The starting design was a 71-residue minibinder that laid two helices against its target, the plasmid maintenance system killer protein.

Target sequence: MRIVFADDDLALIETDEAGTTRLPVGVIKSARRKLTLLRAAIDDRSLRNWKSLHYEKLRGDRESQRSIRLNDQYRMVFELDEETEPQTVTILKIEDYH

Starting binder sequence: SRRYRRDVRTLRAQYHLLSVFQNILAEAIAEGDPEAAEIADDVERQKLEIERQKGRVRESYRNAEAGGDDQ

Co-folded model of the target and the binder:
């Protein structure tokens, strides 16, 4: 799938400037792995089938948004465009579950 | 054939995806991540999907062969 970052600061996660995000190192490492996985994914069906991702559709005003787990405290939030080939993942934010 | 080539490209993408998941599993095991068991189950499901795709590749190869040659 194709990856786009909604915020240029999020793109720093995969660079040597990732420390400027102020995210914990373990979260940065997990996010990098999940971005590699999202790029390798064929479509959103792969994401739904993989239980370890804890793939969710968000509720309410965030119905267009999806999430996957990074760890006990953080998730990666994104939107899917299923009309493009390959499908496009727009990374919106990394946020605490709370 | 176009179908055969597409099925082969899909199979190659599925092998790449398996390798990515296996690296994630190895890291989860090394770190003692409690999710390692779920990741291992996902790896096994991906292996099963690859076996199904191999079947599709064989079928699309047979169909292409039948369309253009003798037995």
């Amino acid at each position: 799938m194709r990856i786009v970052f909604a915020d240029d600061d999020l793109a720093l996660i995969e660079t040597d400037e990732a420390g400027t995000t102020r995210l914990p190192v373990g979260v940065i490492k997990s996010a990098r792995r999940k971005l590699t996985l999202l790029r390798a994914a064929i479509d959103d069906r792969s994401l739904r089938n993989w239980k370890s991702l804890h793939y969710e559709k968000l509720r309410g005003d965030r119905e267009s948004q999806r999430s996957i787990r990074l760890n006990d405290q953080y998730r990666m939030v994104f939107e899917l465009d299923e009309e493009t080939e390959p499908q496009t993942v727009t990374i919106l934010k990394i946020e605490d579950y709370h | 054939s176009r179908r055969y080539r597409r099925d082969v490209r899909t199979l190659r993408a599925q092998y790449h995806l398996l390798s990515v998941f296996q690296n994630i599993l190895a890291e989860a095991i090394a770190e003692g991540d409690p999710e390692a068991a779920e990741i291992a189950d996902d790896v096994e499901r991906q292996k099963l999907e690859i076996e199904r795709q191999k079947g599709r590749v064989r079928e699309s190869y047979r169909n292409a062969e039948a369309g253009g040659d003798d037995q």

On the binder's first helix, His16, Leu17, Val20, Phe21 and Ile24 covered a largely nonpolar target patch around Leu37, Ala40 and Trp50, while binder Glu27 paired with target Arg33. The second helix made more polar contacts, with target Lys51, Ser52, His54 and Arg69.

All structures and binding outcomes here were predicted from modeled interfaces, not measured. Each variant was made from, and compared with, the best design up to that point, called the parent sequence.

## Variant 1: Leu17Trp + Asp42Leu

Binder Leu17 had rested on target Ala40, Ala41 and Trp50, while binder Asp42 had hydrogen-bonded to target Ser52 and the backbone of Lys51 and Ser52. Calculations indicated that Leu17Trp + Asp42Leu disfavored complex formation, and the pair was dropped.

The binder shifted, with its Trp17 reaching target Leu37 and Ser46 and its Leu42 lying against target Asn49 and Trp50. A leucine side chain cannot form hydrogen bonds, which may explain the loss, although the bulky tryptophan could also have contributed.

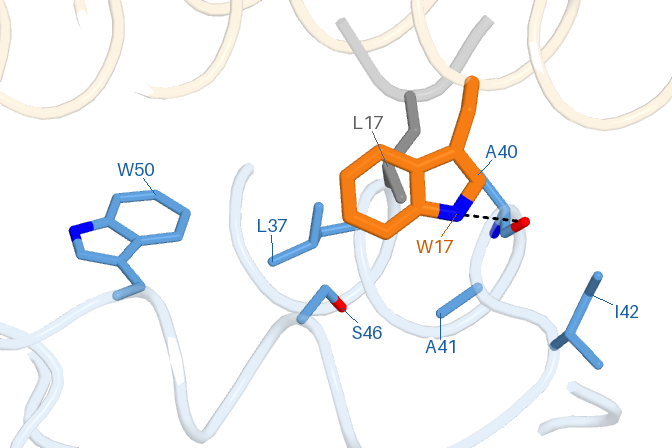
Leu17Trp is shown with the old side chain in gray, the new one in orange and target residues, including Leu37, Ala40 and Trp50, in blue. Here and below, any dashes link polar atoms that lie close in one sampled model; the discussion ignores those that don't recur across predictions.

## Variant 2: Phe21Asp + Ile24Pro

In the first helix, Phe21 had touched target Leu37 and Trp50, and Ile24 target Arg33 and Leu37. In predicted binding, Phe21Asp + Ile24Pro was a large step backward and was discarded.

The binder could not be placed reliably. Burying a charge on a nonpolar patch is costly, and proline interrupts a helix's backbone hydrogen bonds, so either change could have been responsible.

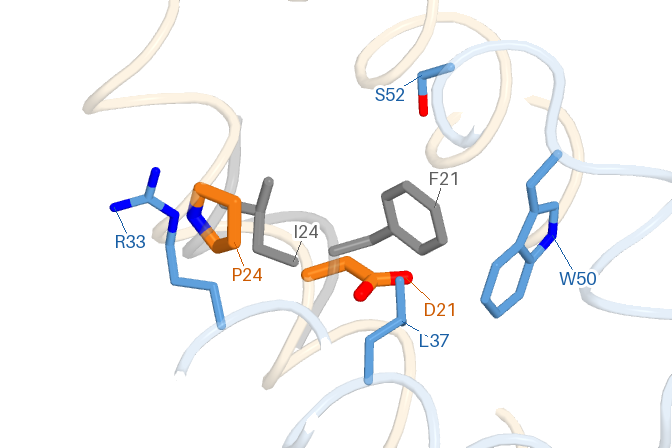
Phe21Asp + Ile24Pro is overlaid on the parent's pose beside target Arg33, Leu37 and Trp50.

## Variant 3: Ala13Phe + Val20Tyr

Binder Ala13 had only grazed target Ile42, and binder Val20 had sat on target Thr36 and Leu37. Following Ala13Phe + Val20Tyr, the complex showed impaired binding in the model, so the parent sequence stayed.

The new phenylalanine lay against target Ile42, while the tyrosine touched target Thr36 and Ala40 but not Leu37. One or both rings may have been too large to fit well.

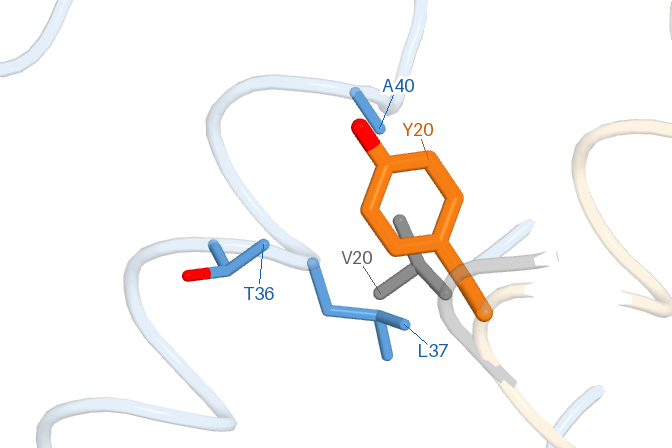
Val20Tyr is shown with target Thr36, Leu37 and Ala40.

## Variant 4: Glu27Trp

Binder Glu27 had formed a salt bridge with target Arg33. Against the parent sequence, Glu27Trp was predicted to leave binding about the same, and it was not kept.

The tryptophan packed against that same arginine. Aromatic rings sit well on arginine's flat charged group, so one interaction may have substituted for the other.

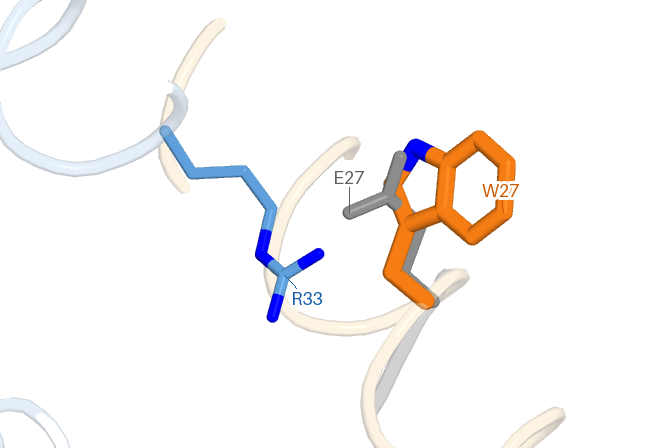
Glu27Trp is shown beside target Arg33.

## Variant 5: Gln22Arg

Gln22, on the first helix, had made no lasting contact with the target. The computed interaction was essentially unaffected by Gln22Arg, and the parent sequence stood.

The arginine found no partner either, which probably explains why the added charge mattered so little.

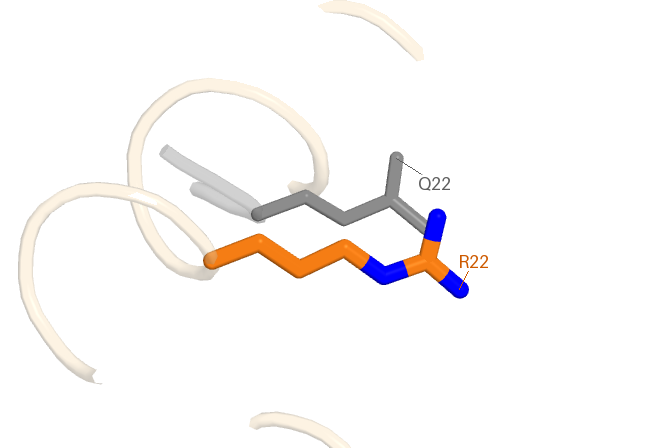
Gln22Arg is shown with no target residue near enough to draw.

## Variant 6: Tyr15Phe + Ile24Thr

Binder Tyr15 had lain outside the interface, whereas Ile24 had touched target Arg33 and Leu37. When Tyr15Phe + Ile24Thr was made, predicted binding stayed put, and neither change was retained.

Phe15 remained out of contact, and Thr24 reached only target Arg33, whose salt bridge passed from binder Glu27 to Glu31. New packing of binder Ala13 on target Ile42 and binder Val20 on target Ala40 may have offset the smaller side chain.

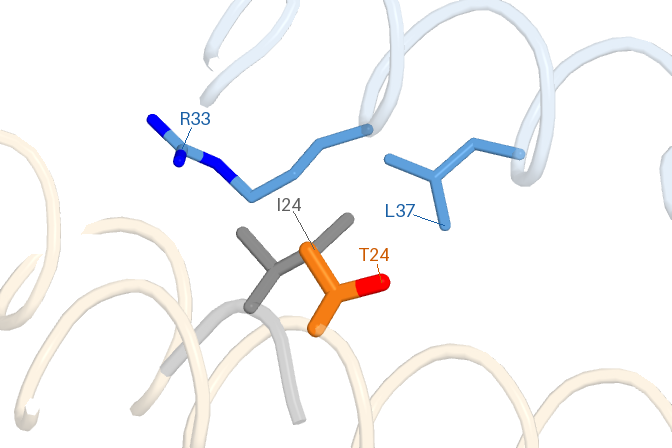
Ile24Thr is shown with target Arg33 and Leu37.

## Variant 7: His16Met + Glu35Trp

Binder His16 had leaned on target Ala40. On the second helix, Glu35 had made a hydrogen bond to target His54 and a salt bridge with target Arg69. Calculations indicated that His16Met + Glu35Trp was neutral toward complex formation, and it was set aside.

Met16 still touched target Ala40, while Trp35 spread over target Arg69, Asn71 and Asp72. This broader packing plausibly compensated for the lost polar bonds.

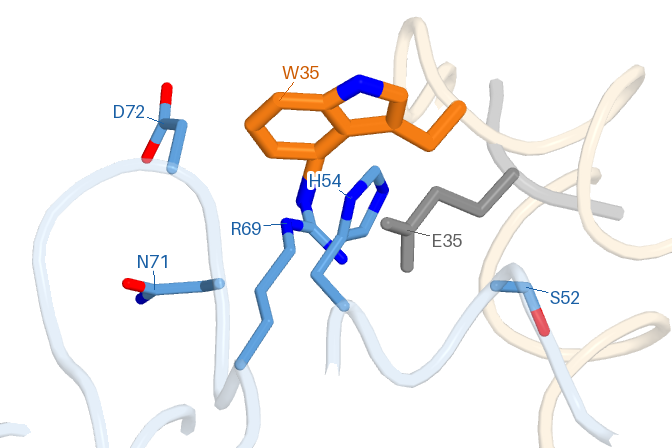
Glu35Trp is shown with target His54, Arg69, Asn71 and Asp72.

## Variant 8: His16Phe + Ile24Tyr

Binder His16 had contacted target Ala40, and binder Ile24 target Arg33 and Leu37. In modeled binding, His16Phe + Ile24Tyr was neither a gain nor a loss, leaving the parent sequence in place.

Both rings preserved the old contacts, and the tyrosine also reached target Lys34. These sites apparently had room for aromatic groups without much need for them.

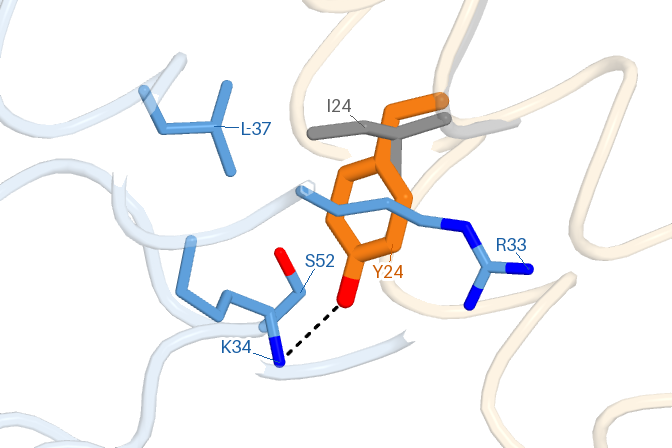
Ile24Tyr is shown with target Arg33, Lys34 and Leu37.

## Variant 9: Glu35Tyr

Binder Glu35, the partner of target His54 and Arg69, was here changed alone. Following Glu35Tyr, the complex showed roughly unchanged predicted binding, and the change was not adopted.

The tyrosine lay against target Arg69 and hydrogen-bonded to target Asp72. The salt bridge therefore seemed replaceable by a ring with a polar tip.

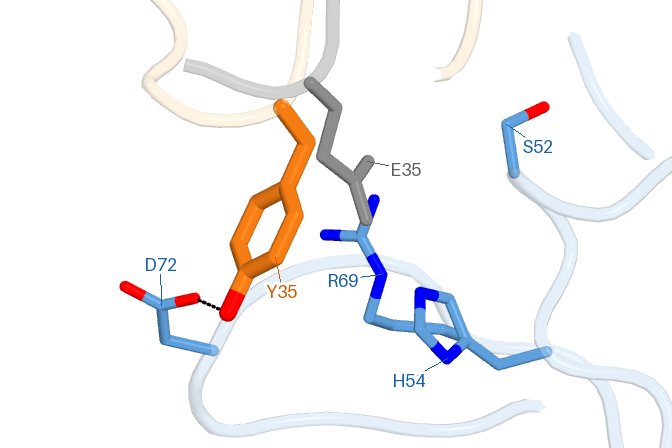
Glu35Tyr is shown with target His54, Arg69 and Asp72.

## Variant 10: Tyr15Leu + Glu38Asp

Binder Tyr15 had lacked a steady partner, while Glu38, on the second helix, had touched target Ser52 and hydrogen-bonded to target His54. Tyr15Leu + Glu38Asp was predicted to give about as good a binder as the parent sequence, which was retained.

Leu15 stayed off the target. The shorter Asp38 lost the hydrogen bond but lay against target Lys51 and Ser52, and binder Glu31 paired with target Lys29 and Arg33. The exchanges appeared to balance.

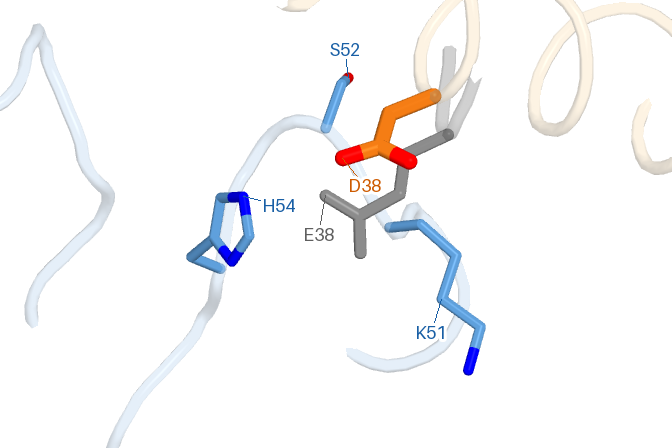
Glu38Asp is shown with target Lys51, Ser52 and His54.

## Variant 11: Phe21Asn

The ring of binder Phe21 had spanned target Leu37 and Trp50. The modeled interaction was largely unaffected by Phe21Asn, which was not carried forward.

The asparagine touched only target Trp50. Binder Leu17 lost contact with that tryptophan, while binder Val20 gained target Ala40 and binder Glu31 paired with target Arg33. That a small polar residue served equally well suggested the ring had offered little net benefit.

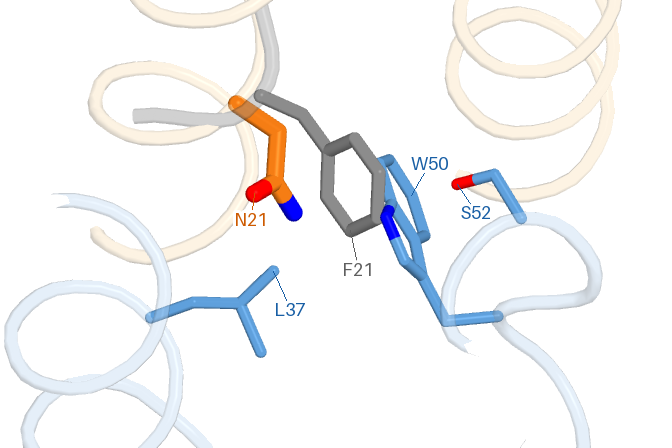
Phe21Asn is shown with target Leu37, Trp50 and Ser52.

## Variant 12: Gln14Val + Glu35Ile

Binder Gln14 had just brushed target Ile42, and binder Glu35 had bonded with target His54 and Arg69. With Gln14Val + Glu35Ile, predicted binding went down sharply, and the pair was rejected.

No dependable bound structure emerged to explain this. Both new side chains branch next to the backbone, which can destabilize a helix. Isoleucine also lacks the polar groups and flat rings of the residues tolerated at position 35, but the two changes could not be judged separately.

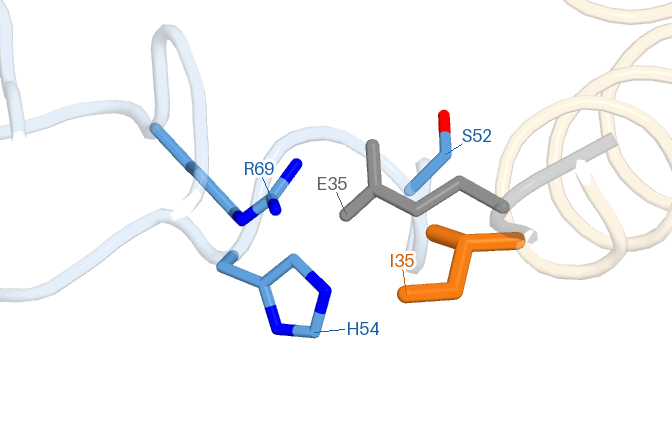
Glu35Ile is overlaid on the parent's pose near target Ser52, His54 and Arg69.

## Variant 13: Phe21Met

Binder Phe21, lying on target Leu37 and Trp50, was replaced with methionine. Calculations indicated that Phe21Met strongly favored complex formation, and this variant became the parent sequence.

Met21 packed against target Trp50. Binder Val20 moved from target Leu37 to Ala40, binder Ala13 met target Ile42, binder Glu31 paired with target Arg33, and binder Leu17 left target Trp50. Similar adjustments had accompanied the neutral Phe21Asn, so contacts alone did not explain the gain. Flexible, nonpolar methionine may have fitted more comfortably than a rigid ring while avoiding the cost of burying a polar group.

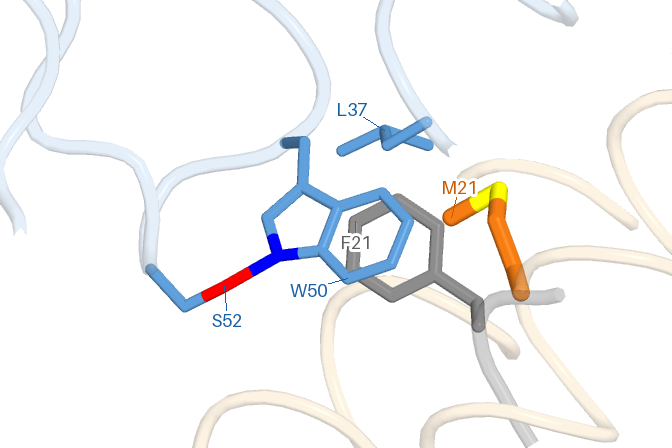
Phe21Met is shown with target Leu37, Trp50 and Ser52.

## Variant 14: Gln14Tyr + Ile39Phe

In the new parent sequence, Gln14 had rested on target Ile42, and Ile39, in the second helix, on target Trp50. In predicted binding, Gln14Tyr + Ile39Phe was an improvement, and both changes were carried forward.

Tyr14 kept the contact with target Ile42 and added a hydrogen bond to target Arg45. Phe39 reached target Leu37, and binder Leu17 regained target Trp50, although binder His16 left target Ala40. Fuller coverage of the nonpolar patch, the new hydrogen bond or both may have helped.

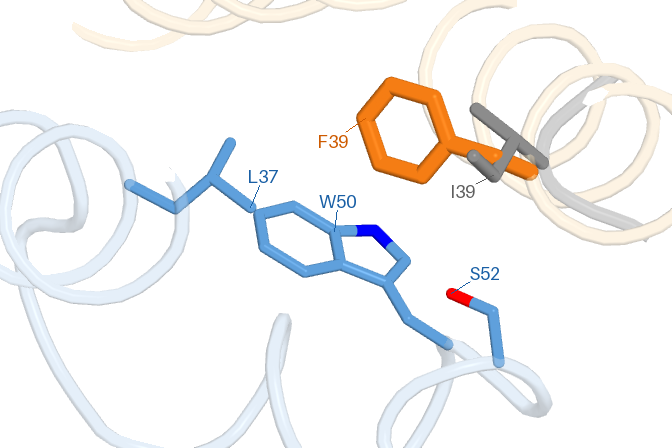
Ile39Phe is shown with target Leu37, Trp50 and Ser52.

## Variant 15: Glu38Asp + Glu59Tyr

Binder Glu38 had touched target Ser52, while Glu59, farther along the second helix, had no regular contact. Following Glu38Asp + Glu59Tyr, the complex showed improved computed binding, and both changes joined the parent sequence.

Asp38 lay against target Lys51 and Ser52, binder Asp41 formed a salt bridge with that lysine, and binder His16 returned to target Ala40. Tyr59 stayed clear of the target. Glu38Asp had been part of a neutral pair earlier, so the gain may have depended on its altered surroundings or on an indirect effect of Tyr59.

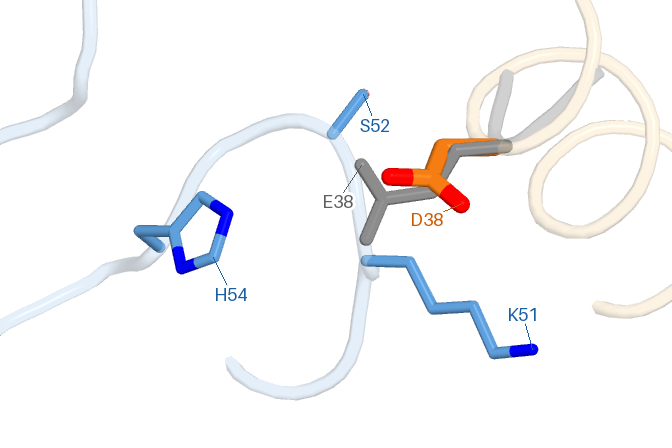
Glu38Asp is shown beside target Lys51, Ser52 and His54.

## Variant 16: Ala28Leu + Phe39Leu

Ala28, late in the first helix, had scarcely reached target Arg33, while binder Phe39 had covered target Leu37, Trp50 and Ser52. Ala28Leu + Phe39Leu was predicted to give a much poorer binder and was discarded.

Leu28 made hardly more contact than alanine had, and Leu39 now met target Arg33, Lys34 and Ser52. The binder shifted, taking its Thr10 and Tyr14 off target Ile42 and its His16 off target Ala40. Extra bulk at position 28 or the missing ring at 39 could have unseated it.

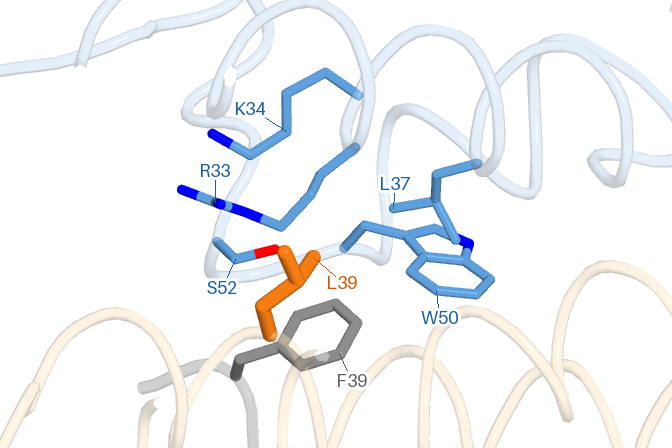
Phe39Leu is shown with target Arg33, Lys34, Leu37, Trp50 and Ser52.

## Variant 17: Asp41Ser

Binder Asp41 had lain against target Lys51 and formed a salt bridge with it. The predicted interaction was about the same with Asp41Ser, so the parent sequence was kept.

Serine made only glancing contact with the lysine. The salt bridge thus seemed to contribute little, as is common where water competes for surface charges.

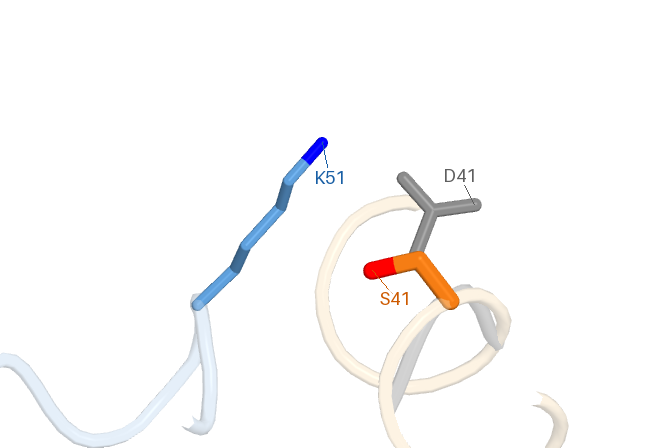
Asp41Ser is shown beside target Lys51.

## Variant 18: Ala28Gln + Asp41Gln

Binder Ala28 had skimmed target Arg33, and binder Asp41 had paired with target Lys51. When Ala28Gln + Asp41Gln was made, modeled binding fell steeply, and the pair was dropped.

Gln28 hydrogen-bonded to target Arg33, and Gln41 had no stable partner. The binder moved, separating its Tyr14, His16 and Leu17 from target Ile42, Ala40 and Ala41, respectively. Because serine had been tolerated at position 41, enlargement of Ala28 was the likelier cause, though it was never tested alone.

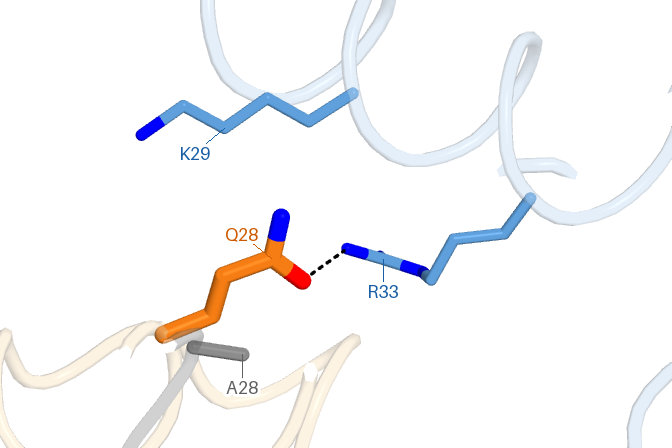
Ala28Gln is shown near target Lys29 and Arg33, with the parent binder overlaid on the variant's pose.

## The resulting design

The best design was variant 15, which carried Gln14Tyr + Phe21Met + Glu38Asp + Ile39Phe + Glu59Tyr and was predicted to bind far better than the starting design.

Final binder sequence: SRRYRRDVRTLRAYYHLLSVMQNILAEAIAEGDPEAADFADDVERQKLEIERQKGRVRYSYRNAEAGGDDQ

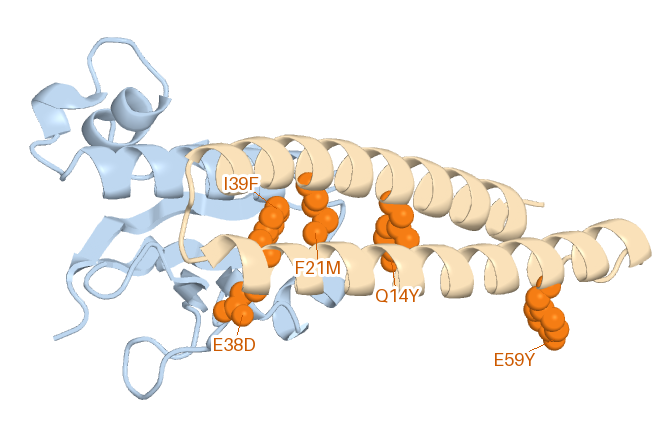
The whole final complex is shown with the target in pale blue, the binder in pale orange and side chains that differ from the start as orange spheres.

The predictions favored a well-fitted nonpolar face over target Leu37, Ala40, Ile42 and Trp50, supplied by binder Tyr14, Leu17, Val20, Met21, Ile24 and Phe39. Methionine at 21 was the only gain traced to a single change, while the aromatic residues at 14 and 39 were favored as a pair.

Acidic binder residues bordered this face. Glu27, Glu31 and Asp33 surrounded target Arg33, Glu35 paired with target Arg69, and Asp38, Asp41 and Asp42 lined target Lys51 and Ser52. The salt bridges at binder positions 27, 35 and 41 were individually replaceable. Binder Asp42, with its hydrogen bonds to the target backbone, looked worth preserving, although it was changed only alongside Leu17.

The predictions also favored keeping alanine at binder position 28. They disfavored variants with aspartate at 21 and proline at 24, valine at 14 and isoleucine at 35, or large rings at 13, 17 and 20, though each of these cautions came from paired changes. Overall, they favored side chains that let both helices stay seated on the nonpolar patch over those that simply added another contact.